# Tuning a nanobody against 1,4-dihydroxy-2-naphthoyl-CoA hydrolase

The target is 1,4-dihydroxy-2-naphthoyl-CoA hydrolase from *Trichodesmium erythraeum*.

Target sequence: MSFYYRRIVHFQDTDAAGVVYFVNVLAICHEAYEASLAAFDINLKVFFSNQEIAIPIIHANVDFRRPMFCGDELTIELMPKTWGDDEFEISYQVFLKEVGKKWAARASTKHVCIHPQSKSRQKLSDEIRRWLLSFQTF

Starting nanobody, numbered sequentially along the chain: EVQLVESGGGVVQPGGSLRLSCAASGFPFSYYPMSWVRQAPGKGPEWVSSIGSKGKLKLYADSVKGRFTISRDNSKNTLYLQMNSLRPEDTALYYCARDRVYDANTGSFGGRDHSSQGTLVTVSS

Backbone model:
């Protein structure tokens, strides 16, 4: 079951051509990721400053289909899935207005769990594993 | 299957209090943020309150802030809404819902998976 994040395109999201700049699509998707974590009662300040667990993004991609302009209402559909016990991927679809068959942009990000000092891979925390499980259909 | 059953509604005078309950089954309740949504006669659904999966994040519509308190007991798979200082404008059918939509423009959740029954709250003088 997907998580949905709604927000309006701001002027600062757009480039000199008046459309959402390609890099900012990922930033907007990351807002959806943060909102989904917060909705699951993950404390973002603690999560992103954790000295023992880091979950960096090691790969990202974006596909564009339609321009998005300042003032447009966006709905971002977020759906993560696991790739073993130490990583996951998030798929994003960005819609103008409501969720439909025609996305305006889509993205994916691959996340890996590491110990910040050693940079060694480690298992996802119980908290993140429960967050991932919350997207399964039961 | 997912089931959400609301109870605790009734008739109360202005200034009174009620506590609504929502019994959840058929899914891992503690994985989901939950919401209360209400629908007054002749009006569309109105978001009331939301609570995070562990009960830490609590959000309220401006119309109920300071009067309503959302809570949950994950050991009993139960969601609660304590409604104090009730007003005639609070008269509505109240539903609980699993929440999967966040609107950054309003700072509120949409709540889409709810039962068709709800529990009726009537505030009348």
């Amino acid at each position: 079951m997907s998580f949905y994040y709604r927000r309006i395109v701001h002027f600062q999201d757009t480039d000199a051509a008046g459309v959402v700049y390609f890099v900012n699509v990922l930033a907007i998707c990351h807002e959806a990721y943060e909102a989904s974590l917060a909705a699951f009662d993950i404390n973002l300040k603690v999560f992103f400053s954790n000295q023992e667990i880091a979950i960096p993004i090691i790969h990202a991609n974006v596909d564009f289909r339609r321009p998005m302009f300042c003032g447009d209402e966006l709905t971002i559909e977020l759906m993560p899935k696991t790739w073993g016990d130490d990583e996951f991927e998030i798929s994003y679809q960005v819609f103008l207005k409501e969720v439909g068959k025609k996305w305006a942009a889509r993205a994916s990000t691959k996340h890996v769990c590491i110990h910040p000092q050693s940079k060694s891979r480690q298992k996802l925390s119980d908290e993140i594993r429960r967050w991932l499980l919350s997207f399964q259909t039961f | 299957e997912v089931q959400l059953v609301e109870s605790g509604g009734g008739v109360v005078q202005p200034g009174g209090s009620l506590r609504l309950s929502c019994a959840a089954s058929g899914f891992p309740f503690s994985y989901y943020p939950m919401s209360w949504v209400r629908q007054a006669p002749g009006k569309g659904p109105e978001w009331v309150s939301s609570i995070g999966s562990k009960g830490k994040l609590k959000l309220y519509a401006d119309s109920v802030k300071g009067r309503f308190t959302i809570s949950r007991d994950n050991s009993k798979n139960t969601l609660y809404l304590q409604m104090n200082s009730l007003r005639p404008e609070d008269t509505a059918l109240y539903y609980c819902a699993r929440d999967r939509v966040y609107d950054a423009n309003t700072g509120s959740f949409g709540g889409r998976d709810h039962s068709s029954q709800g529990t009726l709250v009537t505030v009348s003088s």

All structures and binding changes here are computational predictions, not experimental observations.

## 1. Positions 52, 104 and 113

Q: What happens on mutating the binder's glycine 52 to methionine, alanine 104 to leucine and aspartate 113 to asparagine?

A: The variant comes out behind in the prediction, so the starting nanobody remains the parent sequence. Binder Ala104 had paired backbones with target Arg6 and rested against Tyr5 and Arg7. Larger side chains may crowd the interface, but no reliable pose shows this.

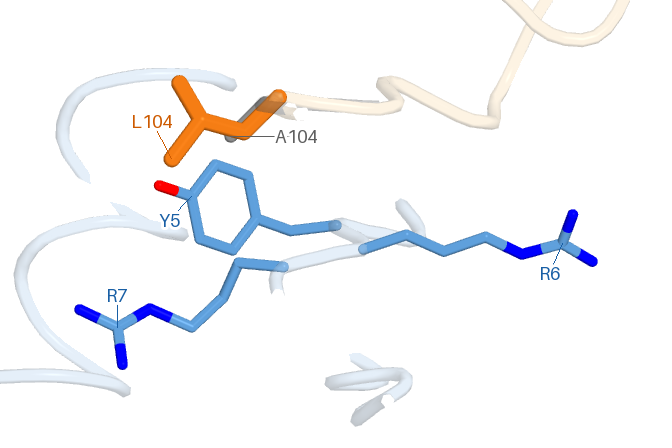
Alanine 104 to leucine, with the old side chain gray, the new orange, and target Tyr5, Arg6 and Arg7 blue. In every panel, a dashed line is a polar contact in that particular model; the discussion ignores those that don't recur across predictions.

## 2. Position 54

Q: Does changing lysine 54 to asparagine matter?

A: The prediction is about level, and the parent sequence stays. Binder Lys54 contacted target Asp41 and formed a salt bridge with Glu127, but sat near positive Arg130. Asn54 has no lasting contact in a shifted pose, so lost attraction may offset relieved repulsion.

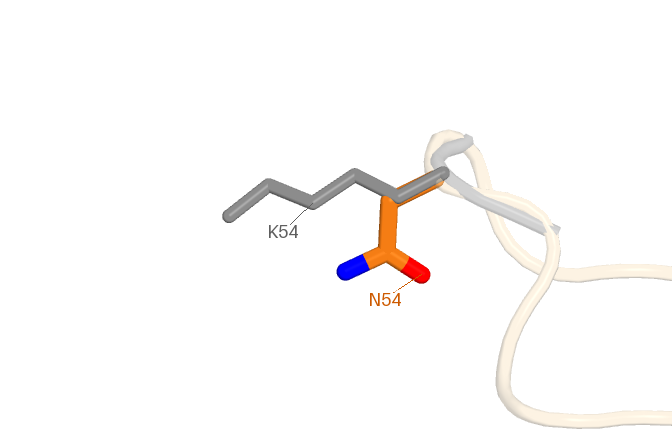
Lysine 54 to asparagine, with the old binder overlaid on the new pose.

## 3. Positions 53, 56, 100 and 105

Q: What about serine 53 to glycine, lysine 56 to glycine, arginine 100 to methionine and asparagine 105 to glutamine?

A: This variant falls far behind. The original residues touched target Phe40, Asp41, Met1 and Ile8, respectively. Their replacements cannot be placed reliably, leaving the cause open.

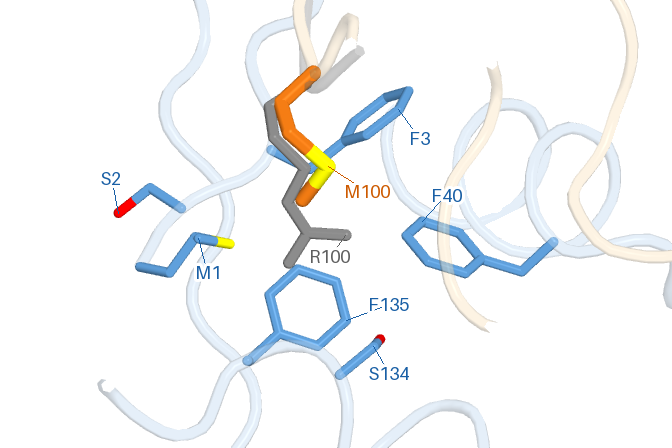
Arginine 100 to methionine, with target Met1, Phe3, Phe40 and Phe135.

## 4. Positions 31, 52, 53 and 109

Q: How do tyrosine 31 to phenylalanine, glycine 52 to isoleucine, serine 53 to threonine and phenylalanine 109 to tyrosine fare?

A: They probably come out behind. The pose moves: binder residue 31 leaves the target helix bearing Leu133 for Tyr4 and Val99, while residue 53 loses target Phe40 and Asp41. Bulky Ile52 may not fit where the binder had glycine.

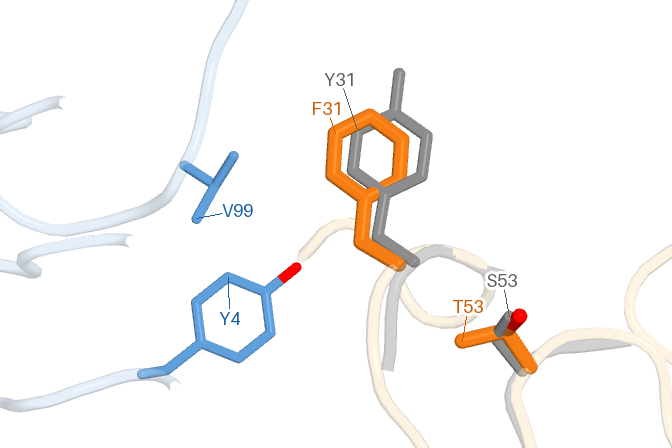
Tyrosine 31 to phenylalanine and serine 53 to threonine, with target Tyr4 and Val99 and the old binder overlaid on the new pose.

## 5. Positions 28, 31, 55 and 98

Q: What follows from proline 28 to valine, tyrosine 31 to glutamine, glycine 55 to asparagine and arginine 98 to tyrosine?

A: The prediction puts them far behind. Losing the binder's aromatic ring against target Arg130, Leu133 and Ser134 could contribute, although the new pose is too uncertain to tell.

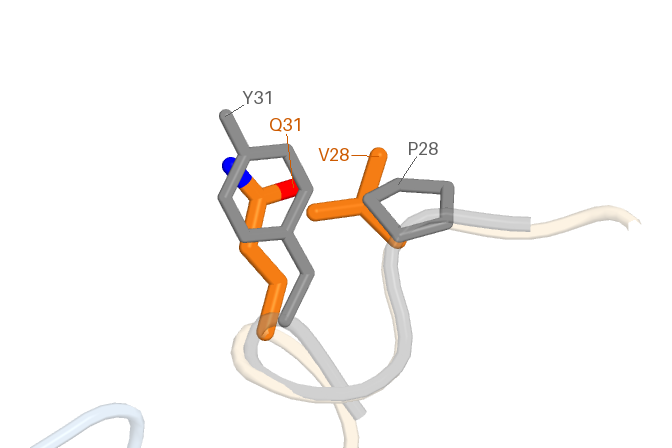
Tyrosine 31 to glutamine and proline 28 to valine, with the old binder overlaid on the new pose.

## 6. Positions 31, 52 and 54

Q: What about tyrosine 31 to phenylalanine, glycine 52 to threonine and lysine 54 to leucine?

A: This variant comes out far ahead and becomes the parent sequence. Binder Phe31 keeps target Leu133 and Ser134 and adds Phe40 and Phe138, a largely hydrophobic patch suited to a ring without a hydroxyl. Binder Thr52 rests on target Ala39 and hydrogen-bonds to Asp41. Binder Leu54 retains target Asp41, giving up the Glu127 salt bridge but removing positive charge beside Arg130. Any of these may contribute.

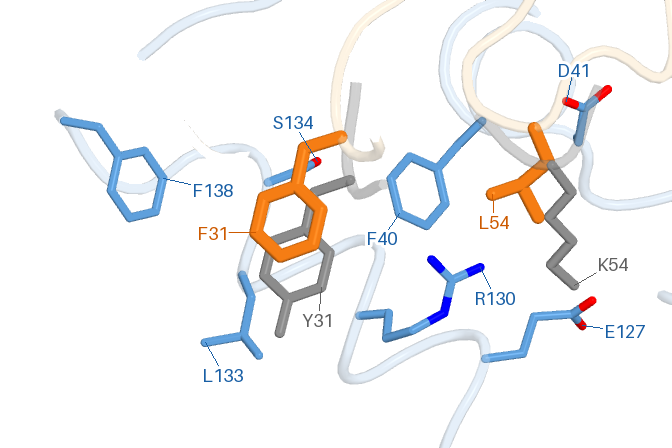
Tyrosine 31 to phenylalanine and lysine 54 to leucine, with target Phe40, Asp41, Arg130, Leu133 and Phe138.

## 7. Positions 56, 57, 101 and 105

Q: Where do lysine 56 to glycine, leucine 57 to tyrosine, valine 101 to isoleucine and asparagine 105 to aspartate lead?

A: They land far behind the new parent sequence. Binder Gly56 keeps its backbone bond to target Asp41 but loses lysine's packing and complementary charge. The other contacts change little and explain little.

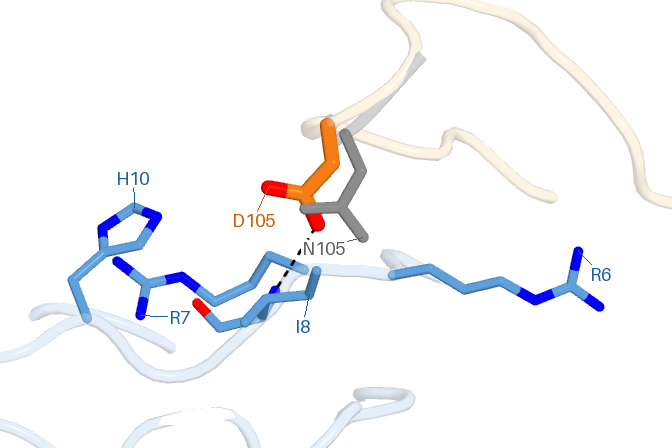
Asparagine 105 to aspartate, with target Arg6, Arg7, Ile8 and His10.

## 8. Position 53

Q: What does serine 53 to threonine do alone?

A: It comes out ahead in the prediction and is carried forward. Binder Thr53 still contacts target Ala39 and Phe40, but hydrogen-bonds to Arg130 instead of the Phe40 backbone. Binder Ser30 and Leu54 also engage that arginine. The added methyl may orient the hydroxyl, a benefit perhaps lost in variant 4's shifted pose.

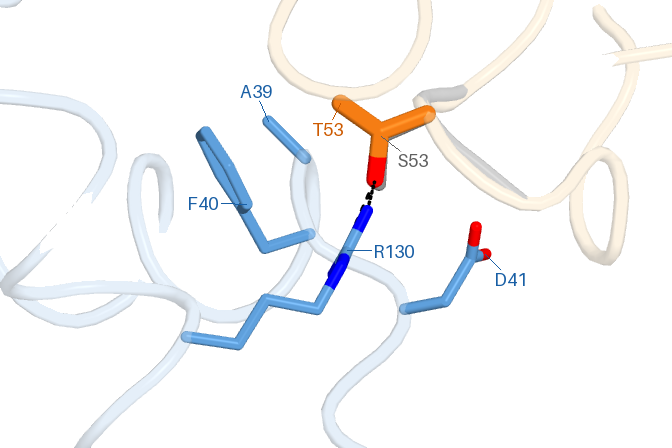
Serine 53 to threonine, with target Ala39, Phe40, Asp41 and Arg130.

## 9. Position 28

Q: And proline 28 to threonine?

A: It finishes roughly even and is not kept. Binder Thr28 only grazes target Thr137 and Phe138, suggesting that proline's packing against Phe138 is dispensable.

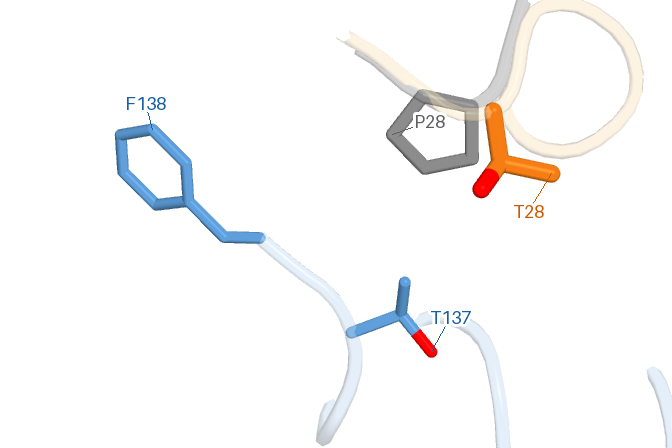
Proline 28 to threonine, with target Thr137 and Phe138.

## 10. Positions 105, 108 and 109

Q: How do asparagine 105 to glycine, serine 108 to threonine and phenylalanine 109 to tyrosine compare?

A: The prediction hardly moves, so the parent sequence stands. Binder Gly105 loses target Arg7 and Ile8, while binder Tyr109 keeps target Ala39 but not Phe3. A new salt bridge from binder Asp103 to target Arg6 may compensate.

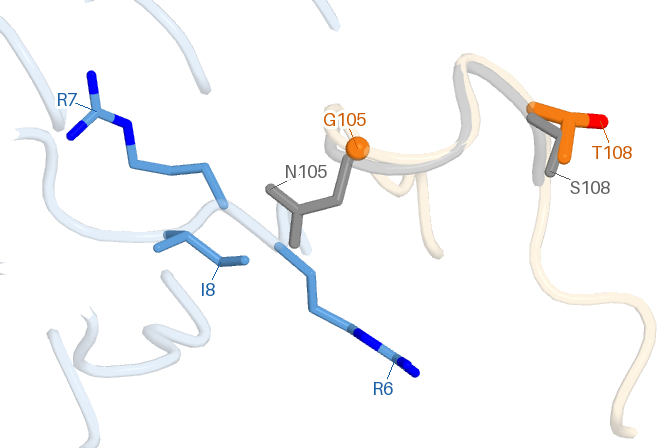
Asparagine 105 to glycine and serine 108 to threonine, with target Arg6, Arg7 and Ile8.

## 11. Positions 31, 52, 53 and 100

Q: What comes of phenylalanine 31 to tyrosine, threonine 52 to glycine, threonine 53 to glycine and arginine 100 to methionine?

A: The variant comes out far behind. The glycines lose side-chain hydrogen bonds to target Asp41 and Arg130. Binder Met100 lies among target Phe3, Phe40 and Phe135 but loses arginine's bonds to Ser2 and Ser134. Its hydrophobic packing apparently cannot cover the combined losses.

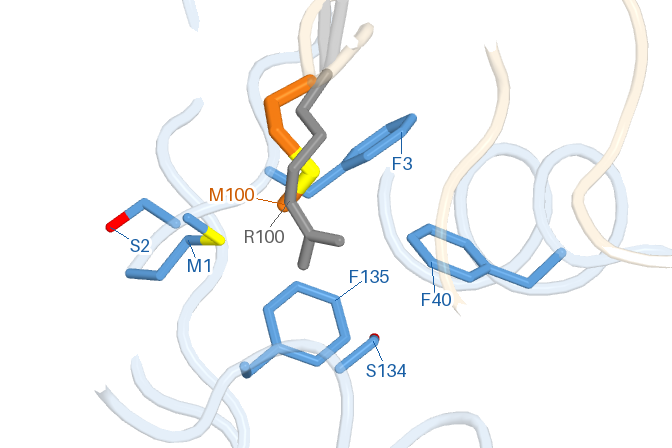
Arginine 100 to methionine, with target Ser2, Phe3, Phe40, Ser134 and Phe135.

## 12. Positions 28, 57 and 104

Q: What about proline 28 to isoleucine, leucine 57 to tyrosine and alanine 104 to glutamine?

A: They come out about level and are set aside. Binder Tyr57 and Gln104 add hydrogen bonds to target Asn43 and Tyr5, respectively. Binder Ser30 and Gly55 lose theirs, perhaps cancelling the gain.

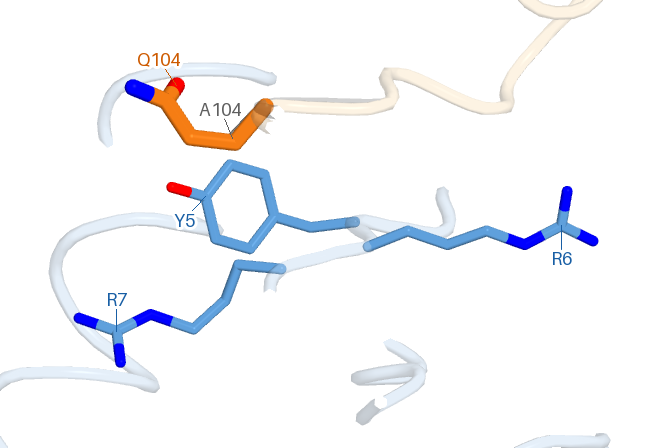
Alanine 104 to glutamine, with target Tyr5, Arg6 and Arg7.

## 13. Positions 53, 54, 109 and 112

Q: How do threonine 53 to isoleucine, leucine 54 to lysine, phenylalanine 109 to tyrosine and arginine 112 to phenylalanine fare?

A: In the prediction they fall far behind. Binder Ile53 lacks the hydroxyl that bonded to target Arg130, and binder Lys54 returns positive charge beside that arginine, now without a salt bridge. Both plausibly hurt.

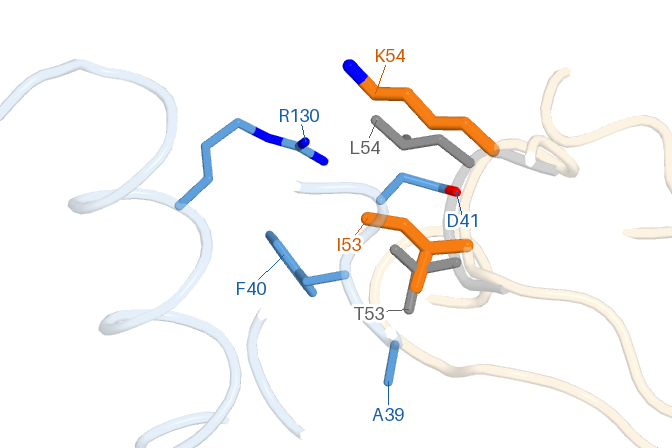
Threonine 53 to isoleucine and leucine 54 to lysine, with target Ala39, Phe40, Asp41 and Arg130.

## 14. Positions 31, 53 and 101

Q: What happens with phenylalanine 31 to valine, threonine 53 to aspartate and valine 101 to glutamate?

A: These mutations finish far behind. The new acids form salt bridges with target Arg130 and Arg6. However, binder Val31 reaches only target Leu133, and binder Asp53 loses target Ala39 and Phe40. Charge pairing seems a poor substitute for close fit here.

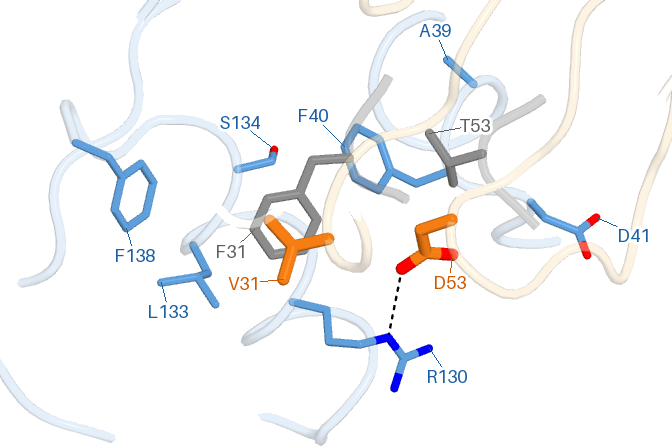
Phenylalanine 31 to valine and threonine 53 to aspartate, with target Ala39, Phe40, Arg130 and Leu133.

## 15. Positions 52, 55 and 100

Q: And threonine 52 to asparagine, glycine 55 to asparagine and arginine 100 to glutamine?

A: This variant ends up far behind. Binder Thr52 and Gly55 had bonded to target Asp41, while binder Arg100 bridged target Ser2 and Ser134. Without a dependable pose, which contacts survive is unknown.

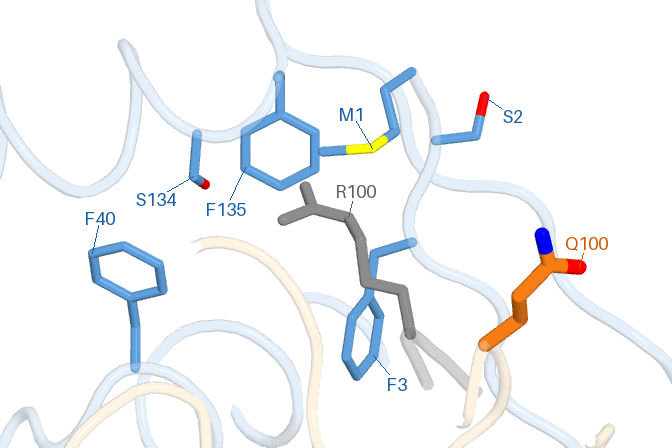
Arginine 100 to glutamine, with target Met1, Ser2, Phe40 and Ser134.

## 16. Positions 28, 33, 108 and 109

Q: What follows from proline 28 to threonine, proline 33 to valine, serine 108 to threonine and phenylalanine 109 to tyrosine?

A: The prediction puts this variant ahead, making it the parent sequence. Binder Val33 sits against target Ala39, a small nonpolar residue that proline only brushed. The other mutations appeared in level variants 9 and 10, but valine is never tested alone, so the gain belongs to the combination.

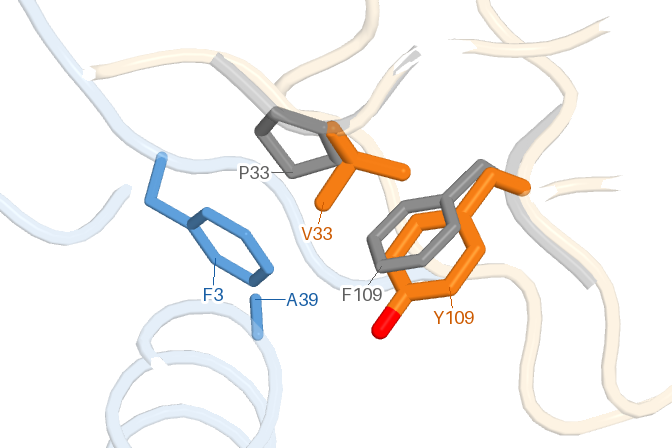
Phenylalanine 109 to tyrosine and proline 33 to valine, with target Phe3 and Ala39.

## 17. Positions 31, 53 and 100

Q: Where do phenylalanine 31 to tyrosine, threonine 53 to serine and arginine 100 to glycine lead?

A: They come out far behind. Binder Gly100 keeps its backbone pairing with target Tyr4 but loses Met1, Ser2, Phe40 and Ser134. Bonds from binder residues 30 and 53 to target Arg130 also vanish, so the cost may be shared.

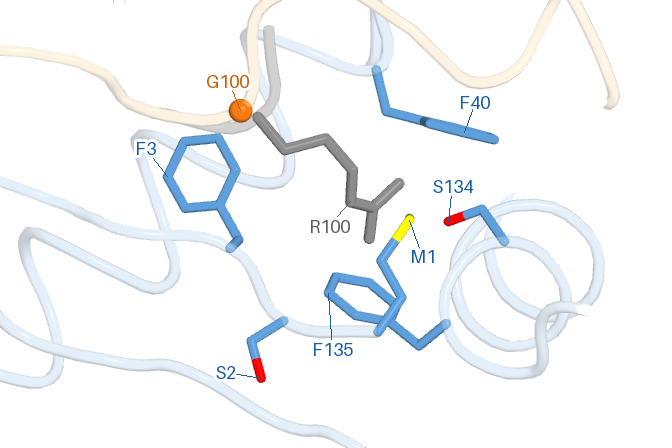
Arginine 100 to glycine, with target Met1, Ser2, Phe40 and Ser134.

## What this target wants

Variant 16, which also carries the mutations of variants 6 and 8, is the best overall, far ahead of the start in the prediction.

Final sequence: EVQLVESGGGVVQPGGSLRLSCAASGFTFSFYVMSWVRQAPGKGPEWVSSITTLGKLKLYADSVKGRFTISRDNSKNTLYLQMNSLRPEDTALYYCARDRVYDANTGTYGGRDHSSQGTLVTVSS

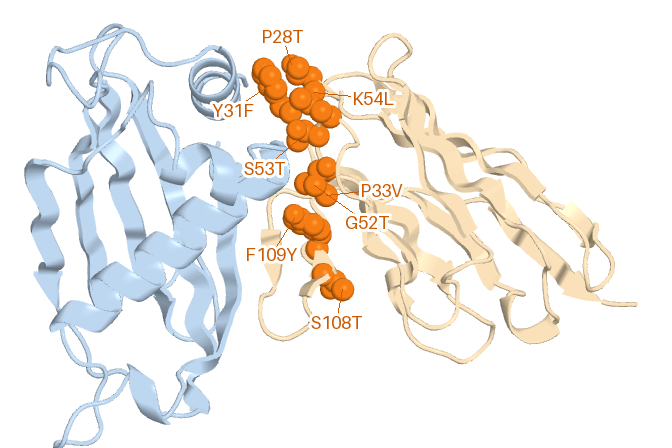
The final complex, with the target pale blue, the binder pale orange and side chains that differ from the start as orange spheres.

The predictions favor a binder whose residues 100, 102 and 104 pair backbones with the target strand at Tyr4 and Arg6. Long, polar Arg100 also reaches target Ser2 and Ser134. Every variant replacing it falls far behind, though always with other mutations present.

Around target Ala39, Phe40, Asp41 and Arg130, the favored binder has small hydroxyl-bearing threonines at 52 and 53, uncharged Leu54, and backbone hydrogen bonds from residues 54 to 56. It sets aromatic Phe31 against target Leu133 and Ser134, and compact, nonpolar Val33 against target Ala39.

Binder positions 28, 108 and 109 appear more tolerant. The predictions argue against combinations that enlarge residue 52 beyond threonine, shrink the ring at 31, remove the hydroxyl at 53, return positive charge beside target Arg130, or trade close packing for salt bridges.